Designing a nanobody against a Bacteroidales fructan hydrolase

Target, a Bacteroidales fructan hydrolase (possibly one domain of it): MEKTSRTYYAWVARDKRGTLRLFDKKPVRFKWFGEWSQCLVNLNPDDFPDVTWEDGPQRVELKMKLINE

Starting nanobody, numbered sequentially: QVQLQESGGGLVQAGGSLRLSCTASGRTSSIKYRGWFRQAPGKEREFVATVAVRIPRTDYADSVKGRFTISRDNAKNTVYLQMNSLKPEDTAVYYCAAEVQLSDDSSEVETYWGQGTQVTVSS

Structure prediction before any mutation:
Amino acid sequence: MEKTSRTYYAWVARDKRGTLRLFDKKPVRFKWFGEWSQCLVNLNPDDFPDVTWEDGPQRVELKMKLINE
Amino acid sequence: QVQLQESGGGLVQAGGSLRLSCTASGRTSSIKYRGWFRQAPGKEREFVATVAVRIPRTDYADSVKGRFTISRDNAKNTVYLQMNSLKPEDTAVYYCAAEVQLSDDSSEVETYWGQGTQVTVSS
């Protein structure tokens, strides 16, 4: 039986204050708060250390598989 | 299209208080953030305060923290700026503003501005 593995594409962007965020749609910059629009989750800020507030949204791959025994 | 109308400006003595109001009309459901900026003669327009429309988030310029409070009444499409302990350096034209997302596919927002209301703080 073949294990299910799926690749999705998403975006990451870093807030002005350093929070790294993951998005299912290209996010929108809100300059007044220094934050990107609604996200799926926050990531570990060290996951993509070179992505900055100024860089804007960057494309990433999400690879997921069910965790079976 | 969003239209913004300020009111409540005027002349006040140092130490006094004023409350500014800003009512939005038009495509108000697209507004994500409301805010206040100010511009003194010969200076660039500077940020004062902002509030998110759908979540309880606010932010303030350091120069007004503890003295100014932004609030909103979504049912009336109105935001307020309560200004206490006013100083002569608060003298400026105060503009309300809105950040609006017009398209789900864009990273762009548009900023809409009111016409401004004069606040003058005498010593």
């Amino acid at each position: 039986m073949e294990k299910t593995s799926r690749t999705y594409y998403a975006w990451v962007a870093r807030d002005k204050r350093g929070t790294l965020r993951l998005f299912d749609k290209k996010p929108v910059r809100f300059k007044w708060f220094g934050e990107w629009s609604q996200c799926l989750v926050n990531l570990n800020p060290d996951d993509f250390p070179d992505v900055t507030w100024e860089d804007g949204p960057q494309r990433v791959e999400l690879k997921m598989k069910l965790i079976n025994e | 299209q969003v239209q913004l109308q300020e009111s409540g400006g005027g002349l006040v003595q140092a130490g006094g208080s004023l409350r500014l109001s800003c009512t939005a009309s038009g495509r108000t459901s697209s507004i994500k953030y409301r805010g206040w900026f100010r511009q003194a003669p010969g200076k660039e327009r500077e940020f004062v305060a902002t509030v998110a429309v759908r979540i309880p988030r606010t932010d303030y310029a350091d120069s007004v923290k503890g003295r100014f409070t932004i609030s909103r009444d979504n049912a009336k499409n109105t935001v307020y700026l309560q200004m206490n302990s006013l100083k002569p350096e608060d003298t400026a034209v105060y503009y309300c503003a809105a950040e609006v997302q017009l398209s789900d596919d864009s990273s762009e927002v548009e900023t809409y501005w009111g016409q401004g209301t004069q606040v003058t703080v005498s010593s």

All structures and binding changes here are computed predictions, not observations.

Variant 1. The starting nanobody, our baseline, has no reliable docking position. With E to L at position 99 and S to Y at 107, both in CDR3, is binding tightened or loosened? Prediction: seemingly neither. L99 rests on target F30, while Y107 meets target R29, W36, G56 and P57 and pairs backbones with R29. These contacts bring no evident gain, so the baseline stays.

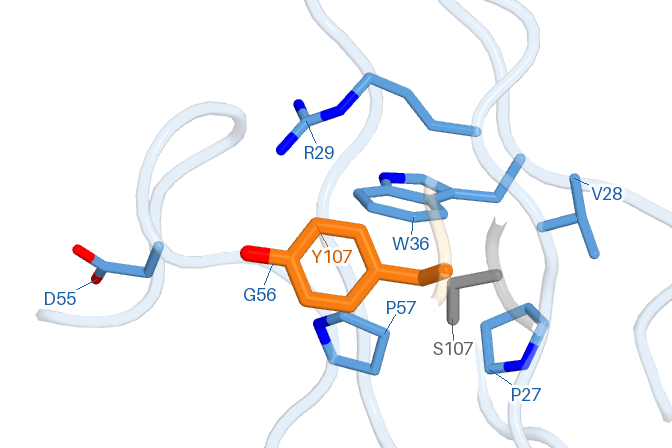
S to Y at 107 near target R29, W36 and P57, with the old side chain gray, the new orange and the target blue. Dashes in these pictures mark polar contacts in a single prediction; the text follows the consensus of the predictions, so the two can differ.

Variant 2. Is complex formation favoured or disfavoured by K to M at 32 (CDR1), T to E at 58 (CDR2) and S to W at 107? Prediction: neither. Docking remains uncertain, and the substitutions are dropped.

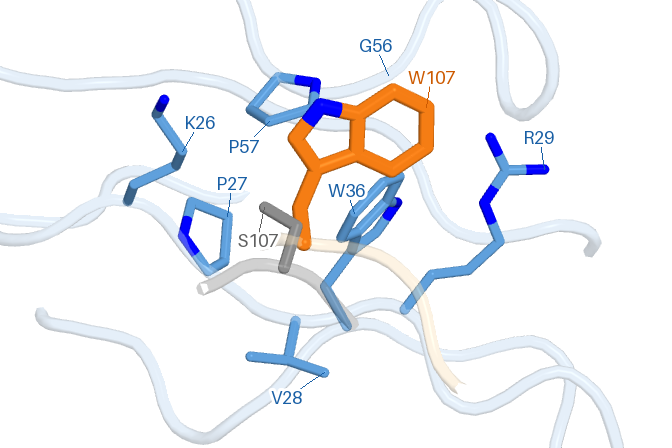
S to W at 107 near target R29, W36 and P57.

Variant 3. In CDR3, A to E at 97, E to V at 99 and S to V at 107 would impair recognition. True? Prediction: true. There is no trustworthy placement to explain why.

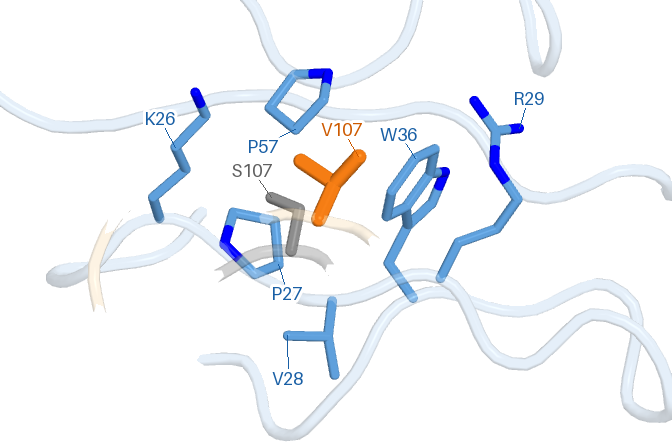
S to V at 107 near target V28, R29 and P57.

Variant 4. Briefly, what do G to D at 35 (CDR1), E to P at 99 and S to A at 107 do to binding? Prediction: they impair it. Docking is unresolved, though losing glycine and adding proline might both restrict the backbone.

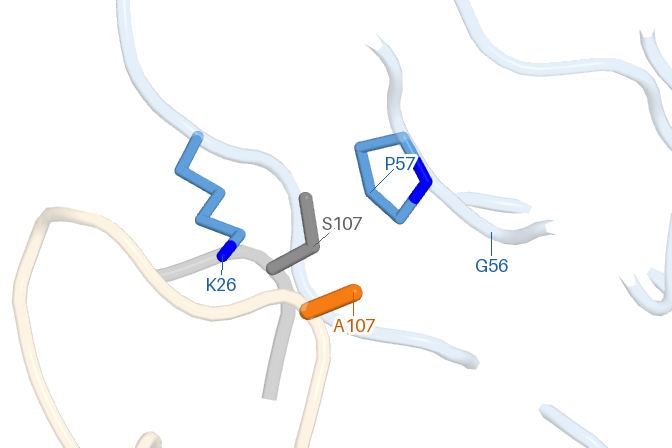
S to A at 107 near target K26, G56 and P57.

Variant 5. Would you expect G to E at 35, E to L at 99 and S to R at 107 to destabilise the complex? Prediction: yes, probably. No dependable contacts emerge. L99 also appeared in the neutral first variant, so suspicion leans toward the other two.

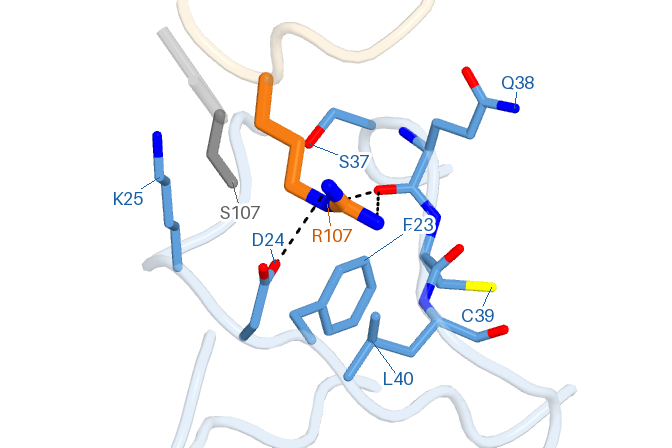
S to R at 107 near target F23, D24 and Q38.

Variant 6. Do T to V at 50 (CDR2), S to R at 107 and V to W at 109 (CDR3) make a better binder? Prediction: no, a worse one. Its placement is too uncertain to suggest a cause, and the starting sequence remains the baseline.

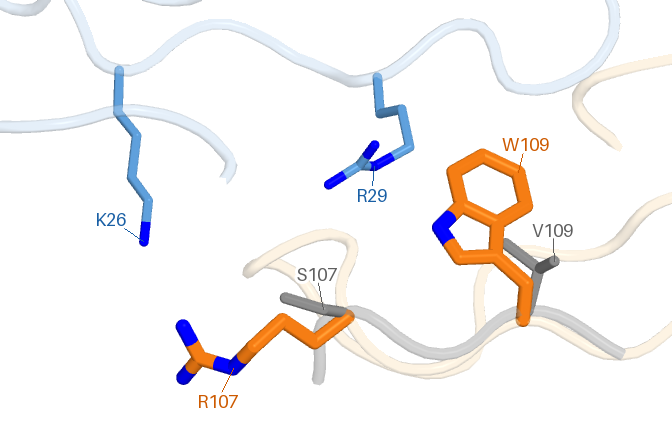
S to R at 107 and V to W at 109 near target K26 and R29.

Variant 7. With Y to H at 33 (CDR1) and I to E at 55 (CDR2), neither with known contacts, is binding tightened or loosened? Prediction: tightened, by the look of it. H33 nestles against target F30, W32 and F33, while E55 finds no lasting partner. The smaller ring may fit this aromatic patch better, though the two effects cannot be separated. This becomes the baseline.

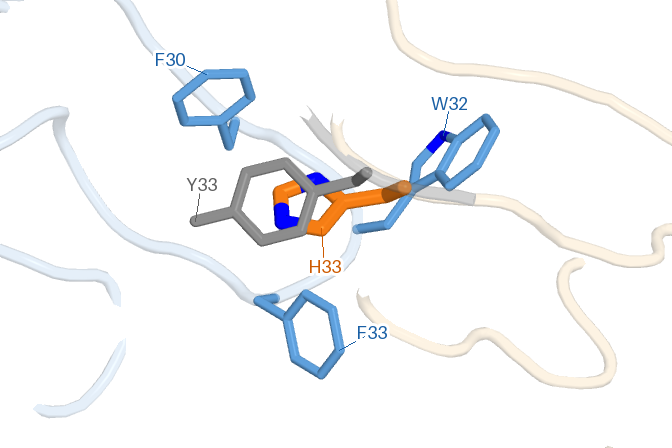
Y to H at 33 beside target F30, W32 and F33.

Variant 8. Binder R34 (CDR1) grazes target W32, and S106 (CDR3) grazes target V28. Is complex formation favoured or disfavoured by R to L at 34 and S to D at 106? Prediction: essentially unaffected. Both contacts stay marginal, which may explain the indifference, although binder D105 loses its salt bridge to target K25. Neither substitution is kept.

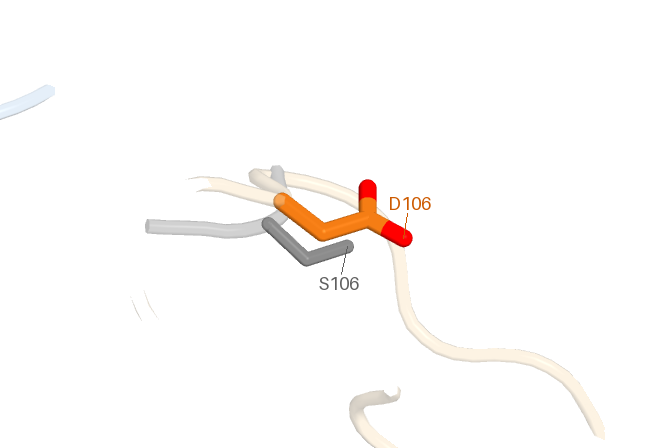
S to D at 106, with no target residue close enough to draw.

Variant 9. Binder R34 brushes target W32, and T50 lies against target W32 and F33. Binder R57 (CDR2) leans on F33 and forms a salt bridge with target E35. R to G at 34, T to S at 50 and R to E at 57 would impair recognition. True? Prediction: true. The nanobody shifts, with G34 skimming F33 and S50 keeping F33 and hydrogen-bonding to E35. E57 turns to target R21 and N42. Binder positions 33 and 50 both lose their packing on W32, which, along with the broken E35 bridge, may outweigh the new contacts.

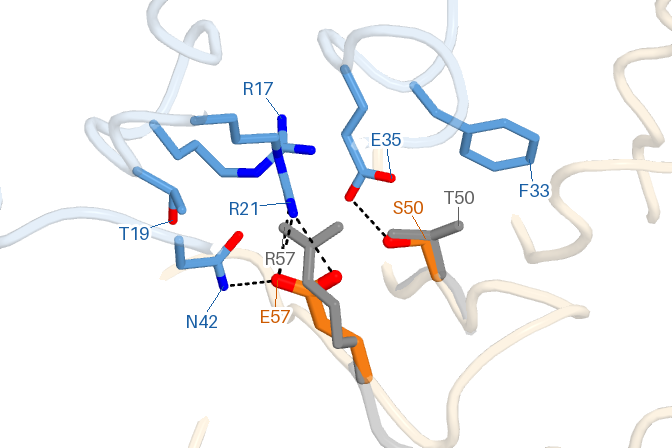
T to S at 50 and R to E at 57 near target R21, F33, E35 and N42.

Variant 10. Binder R57 holds target F33 and E35, while in CDR3, A97 sits against target W32 and A98 just reaches it. Briefly, what do R to Y at 57, A to K at 97 and A to V at 98 do to binding? Prediction: they impair it greatly. Reliable docking disappears. Tyrosine cannot supply the salt bridge, and lysine may crowd W32.

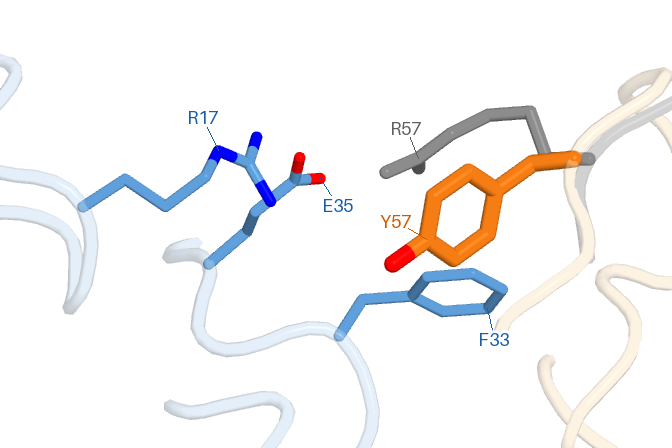
R to Y at 57 near target R17, F33 and E35.

Variant 11. Binder K32 contacts target F30, T50 contacts target W32 and F33, and T58 grazes F33. Would you expect K to A at 32, T to V at 50 and T to P at 58 to destabilise the complex? Prediction: no, stability likely stays the same. The nanobody moves: A32 keeps F30, V50 keeps only F33, and P58 has no steady partner. Binder H33 trades W32 for target E35, and framework F37 gains F33. Gains and losses may cancel, and the baseline stands.

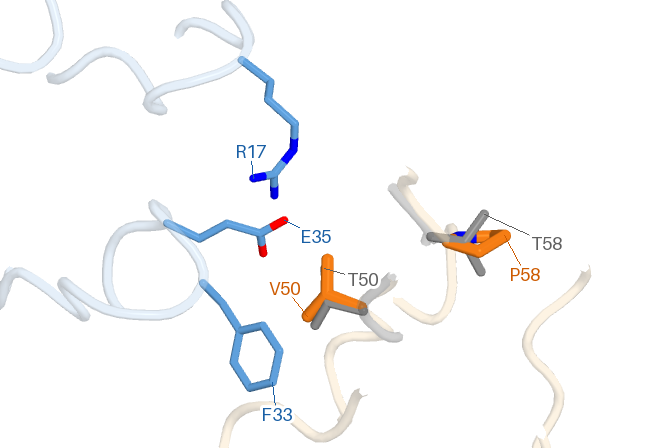
T to V at 50 and T to P at 58 near target R17, F33 and E35.

Variant 12. Binder G35 lightly touches target W32, D59 (CDR2) abuts target F33, and V109 covers target V28 and F30. Do G to S at 35, D to Y at 59 and V to N at 109 make a better binder? Prediction: no, a much worse one. No credible placement remains. Added bulk beside the target's rings could be responsible, but no substitution is isolated.

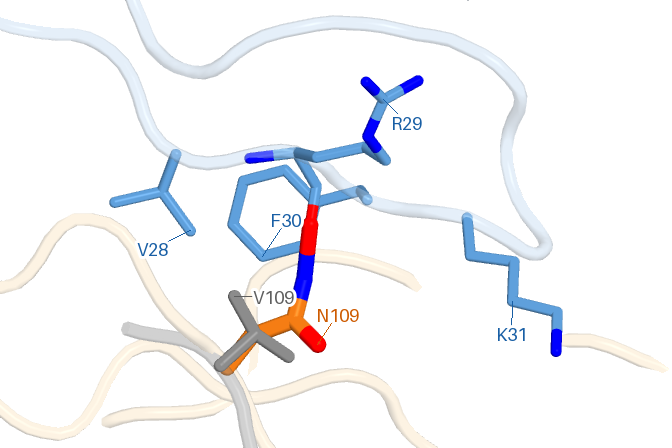
V to N at 109 near target V28, F30 and K31.

Variant 13. Binder E99 presses on target F30 and W32 and hydrogen-bonds to the backbone of target K31 and W32. Binder E108 (CDR3) skims target V28. With E to I at 99 and E to P at 108, is binding tightened or loosened? Prediction: greatly loosened. Docking becomes unreliable. Isoleucine's side chain cannot make those hydrogen bonds, and proline may distort the loop.

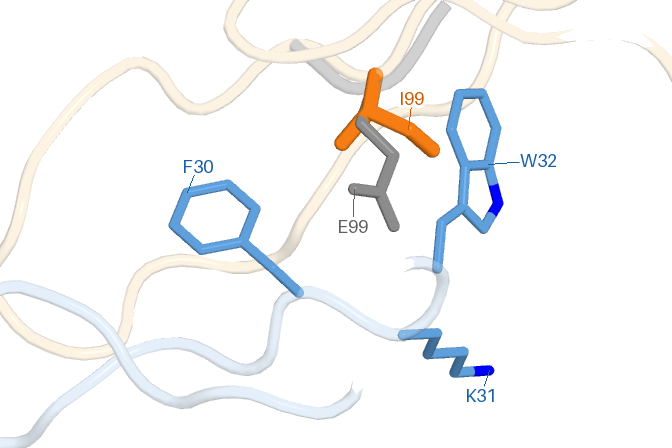
E to I at 99 beside target F30, K31 and W32.

Variant 14. Binder D59 meets target F33, D105 (CDR3) pairs with target K25, and S107 brushes target V28. Is complex formation favoured or disfavoured by D to Y at 59, D to Y at 105 and S to K at 107? Prediction: disfavoured. Y59 adds target R17 to its F33 contact, while Y105 and K107 only graze their neighbours. The K25 bridge goes, but variant 8 lost it harmlessly, so the contacts offer no clear explanation.

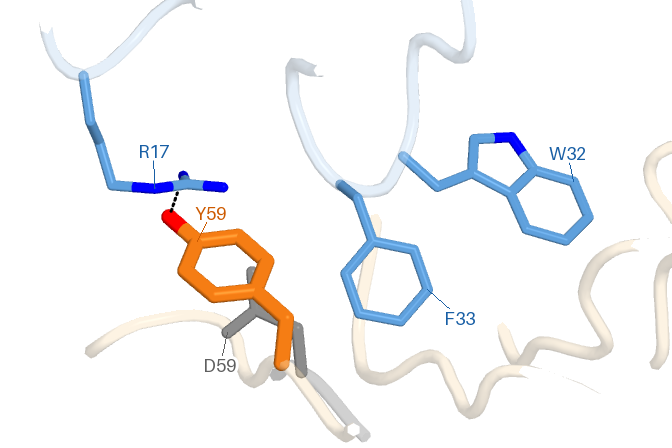
D to Y at 59 near target R17, W32 and F33.

Variant 15. Binder R34 and S107 only skim target W32 and V28 respectively, while T50 rests on target W32 and F33. R to M at 34, T to S at 50 and S to L at 107 would impair recognition. True? Prediction: true, and docking turns uncertain. Both variants with S50 fare worse, whereas valine is tolerated in variant 11, hinting that a branched side chain suits these rings. Variant 7 remains the baseline.

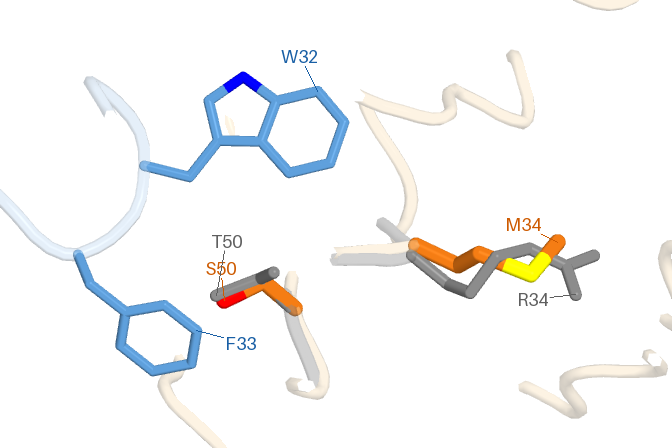
T to S at 50 and R to M at 34 near target W32 and F33.

Variant 16. Binder H33 contacts target F30, W32 and F33. Binder V109 lies on target V28 and F30, which Q101 (CDR3) barely reaches. Briefly, what do H to A at 33, Q to R at 101 and V to T at 109 do to binding? Prediction: they improve it. A33 keeps only W32, R101 settles on V28, and T109 makes a backbone hydrogen bond with target K31. F30 leaves binder K32 and E99 for binder A52 and E55, and E55 hydrogen-bonds to the target Q38 backbone. The K25 bridge is lost. A smaller residue at 33 may let CDR2 close in. All three substitutions join the baseline.

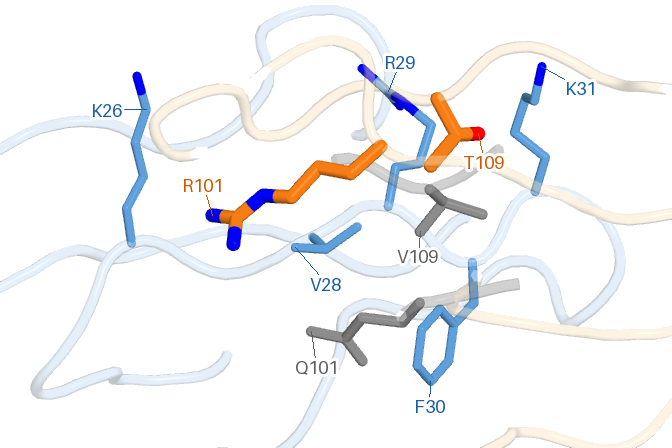
V to T at 109 and Q to R at 101 near target V28, F30 and K31.

Variant 17. Binder A33 touches target W32, R54 (CDR2) has no steady partner, and R101 rests on target V28. Would you expect A to S at 33, R to Y at 54 and R to Q at 101 to destabilise the complex? Prediction: no, it is likely stabilised. S33 and Q101 now only graze their partners, and Y54 has none, but binder T111 gains contact with W32. The benefit may be indirect, since the substituted residues' contacts do not explain it. All three are kept.

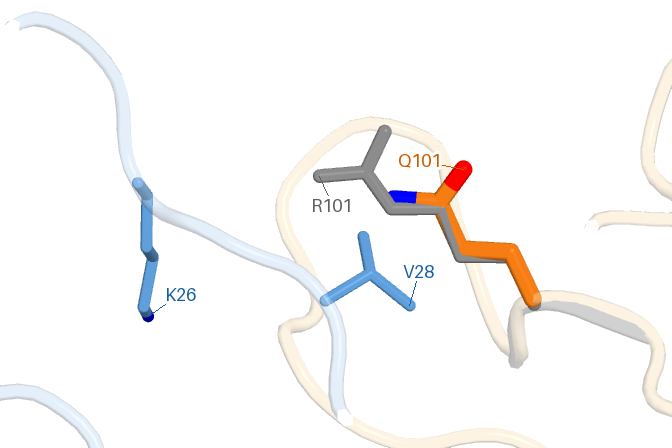
R to Q at 101 near target K26 and V28.

Variant 17 is the best design overall. It carries S33, Y54, E55 and T109 and is predicted to bind far better than the start, with moderate confidence in its interface.

Final nanobody: QVQLQESGGGLVQAGGSLRLSCTASGRTSSIKSRGWFRQAPGKEREFVATVAVYEPRTDYADSVKGRFTISRDNAKNTVYLQMNSLKPEDTAVYYCAAEVQLSDDSSETETYWGQGTQVTVSS

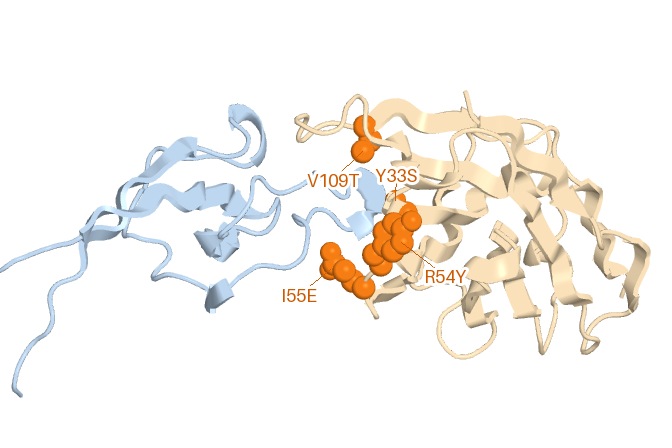
The final complex, with the target pale blue, the binder pale orange and side chains that differ from the start as orange spheres.

What does this target want? The predictions favour a binder that surrounds its aromatic F30, W32 and F33. Binder F37, F47, A97 and T111 enclose W32, T50 spans W32 and F33, and A52 spans F30 and F33. Compact side chains appear to suit 33, 52 and 97, and a small branched one suits 50.

Around this patch, the predictions favour complementary charges and hydrogen bonds. Binder R57 pairs with target E35, E99 with target K31, and E108 with target R29. Binder E55 hydrogen-bonds to the target Q38 backbone, and S107 pairs backbones with R29.

They argue against removing the charge at binder position 57 or 99, enlarging G35 or A97, and placing tyrosine at 59. Each warning is tentative, because every variant changes several residues together.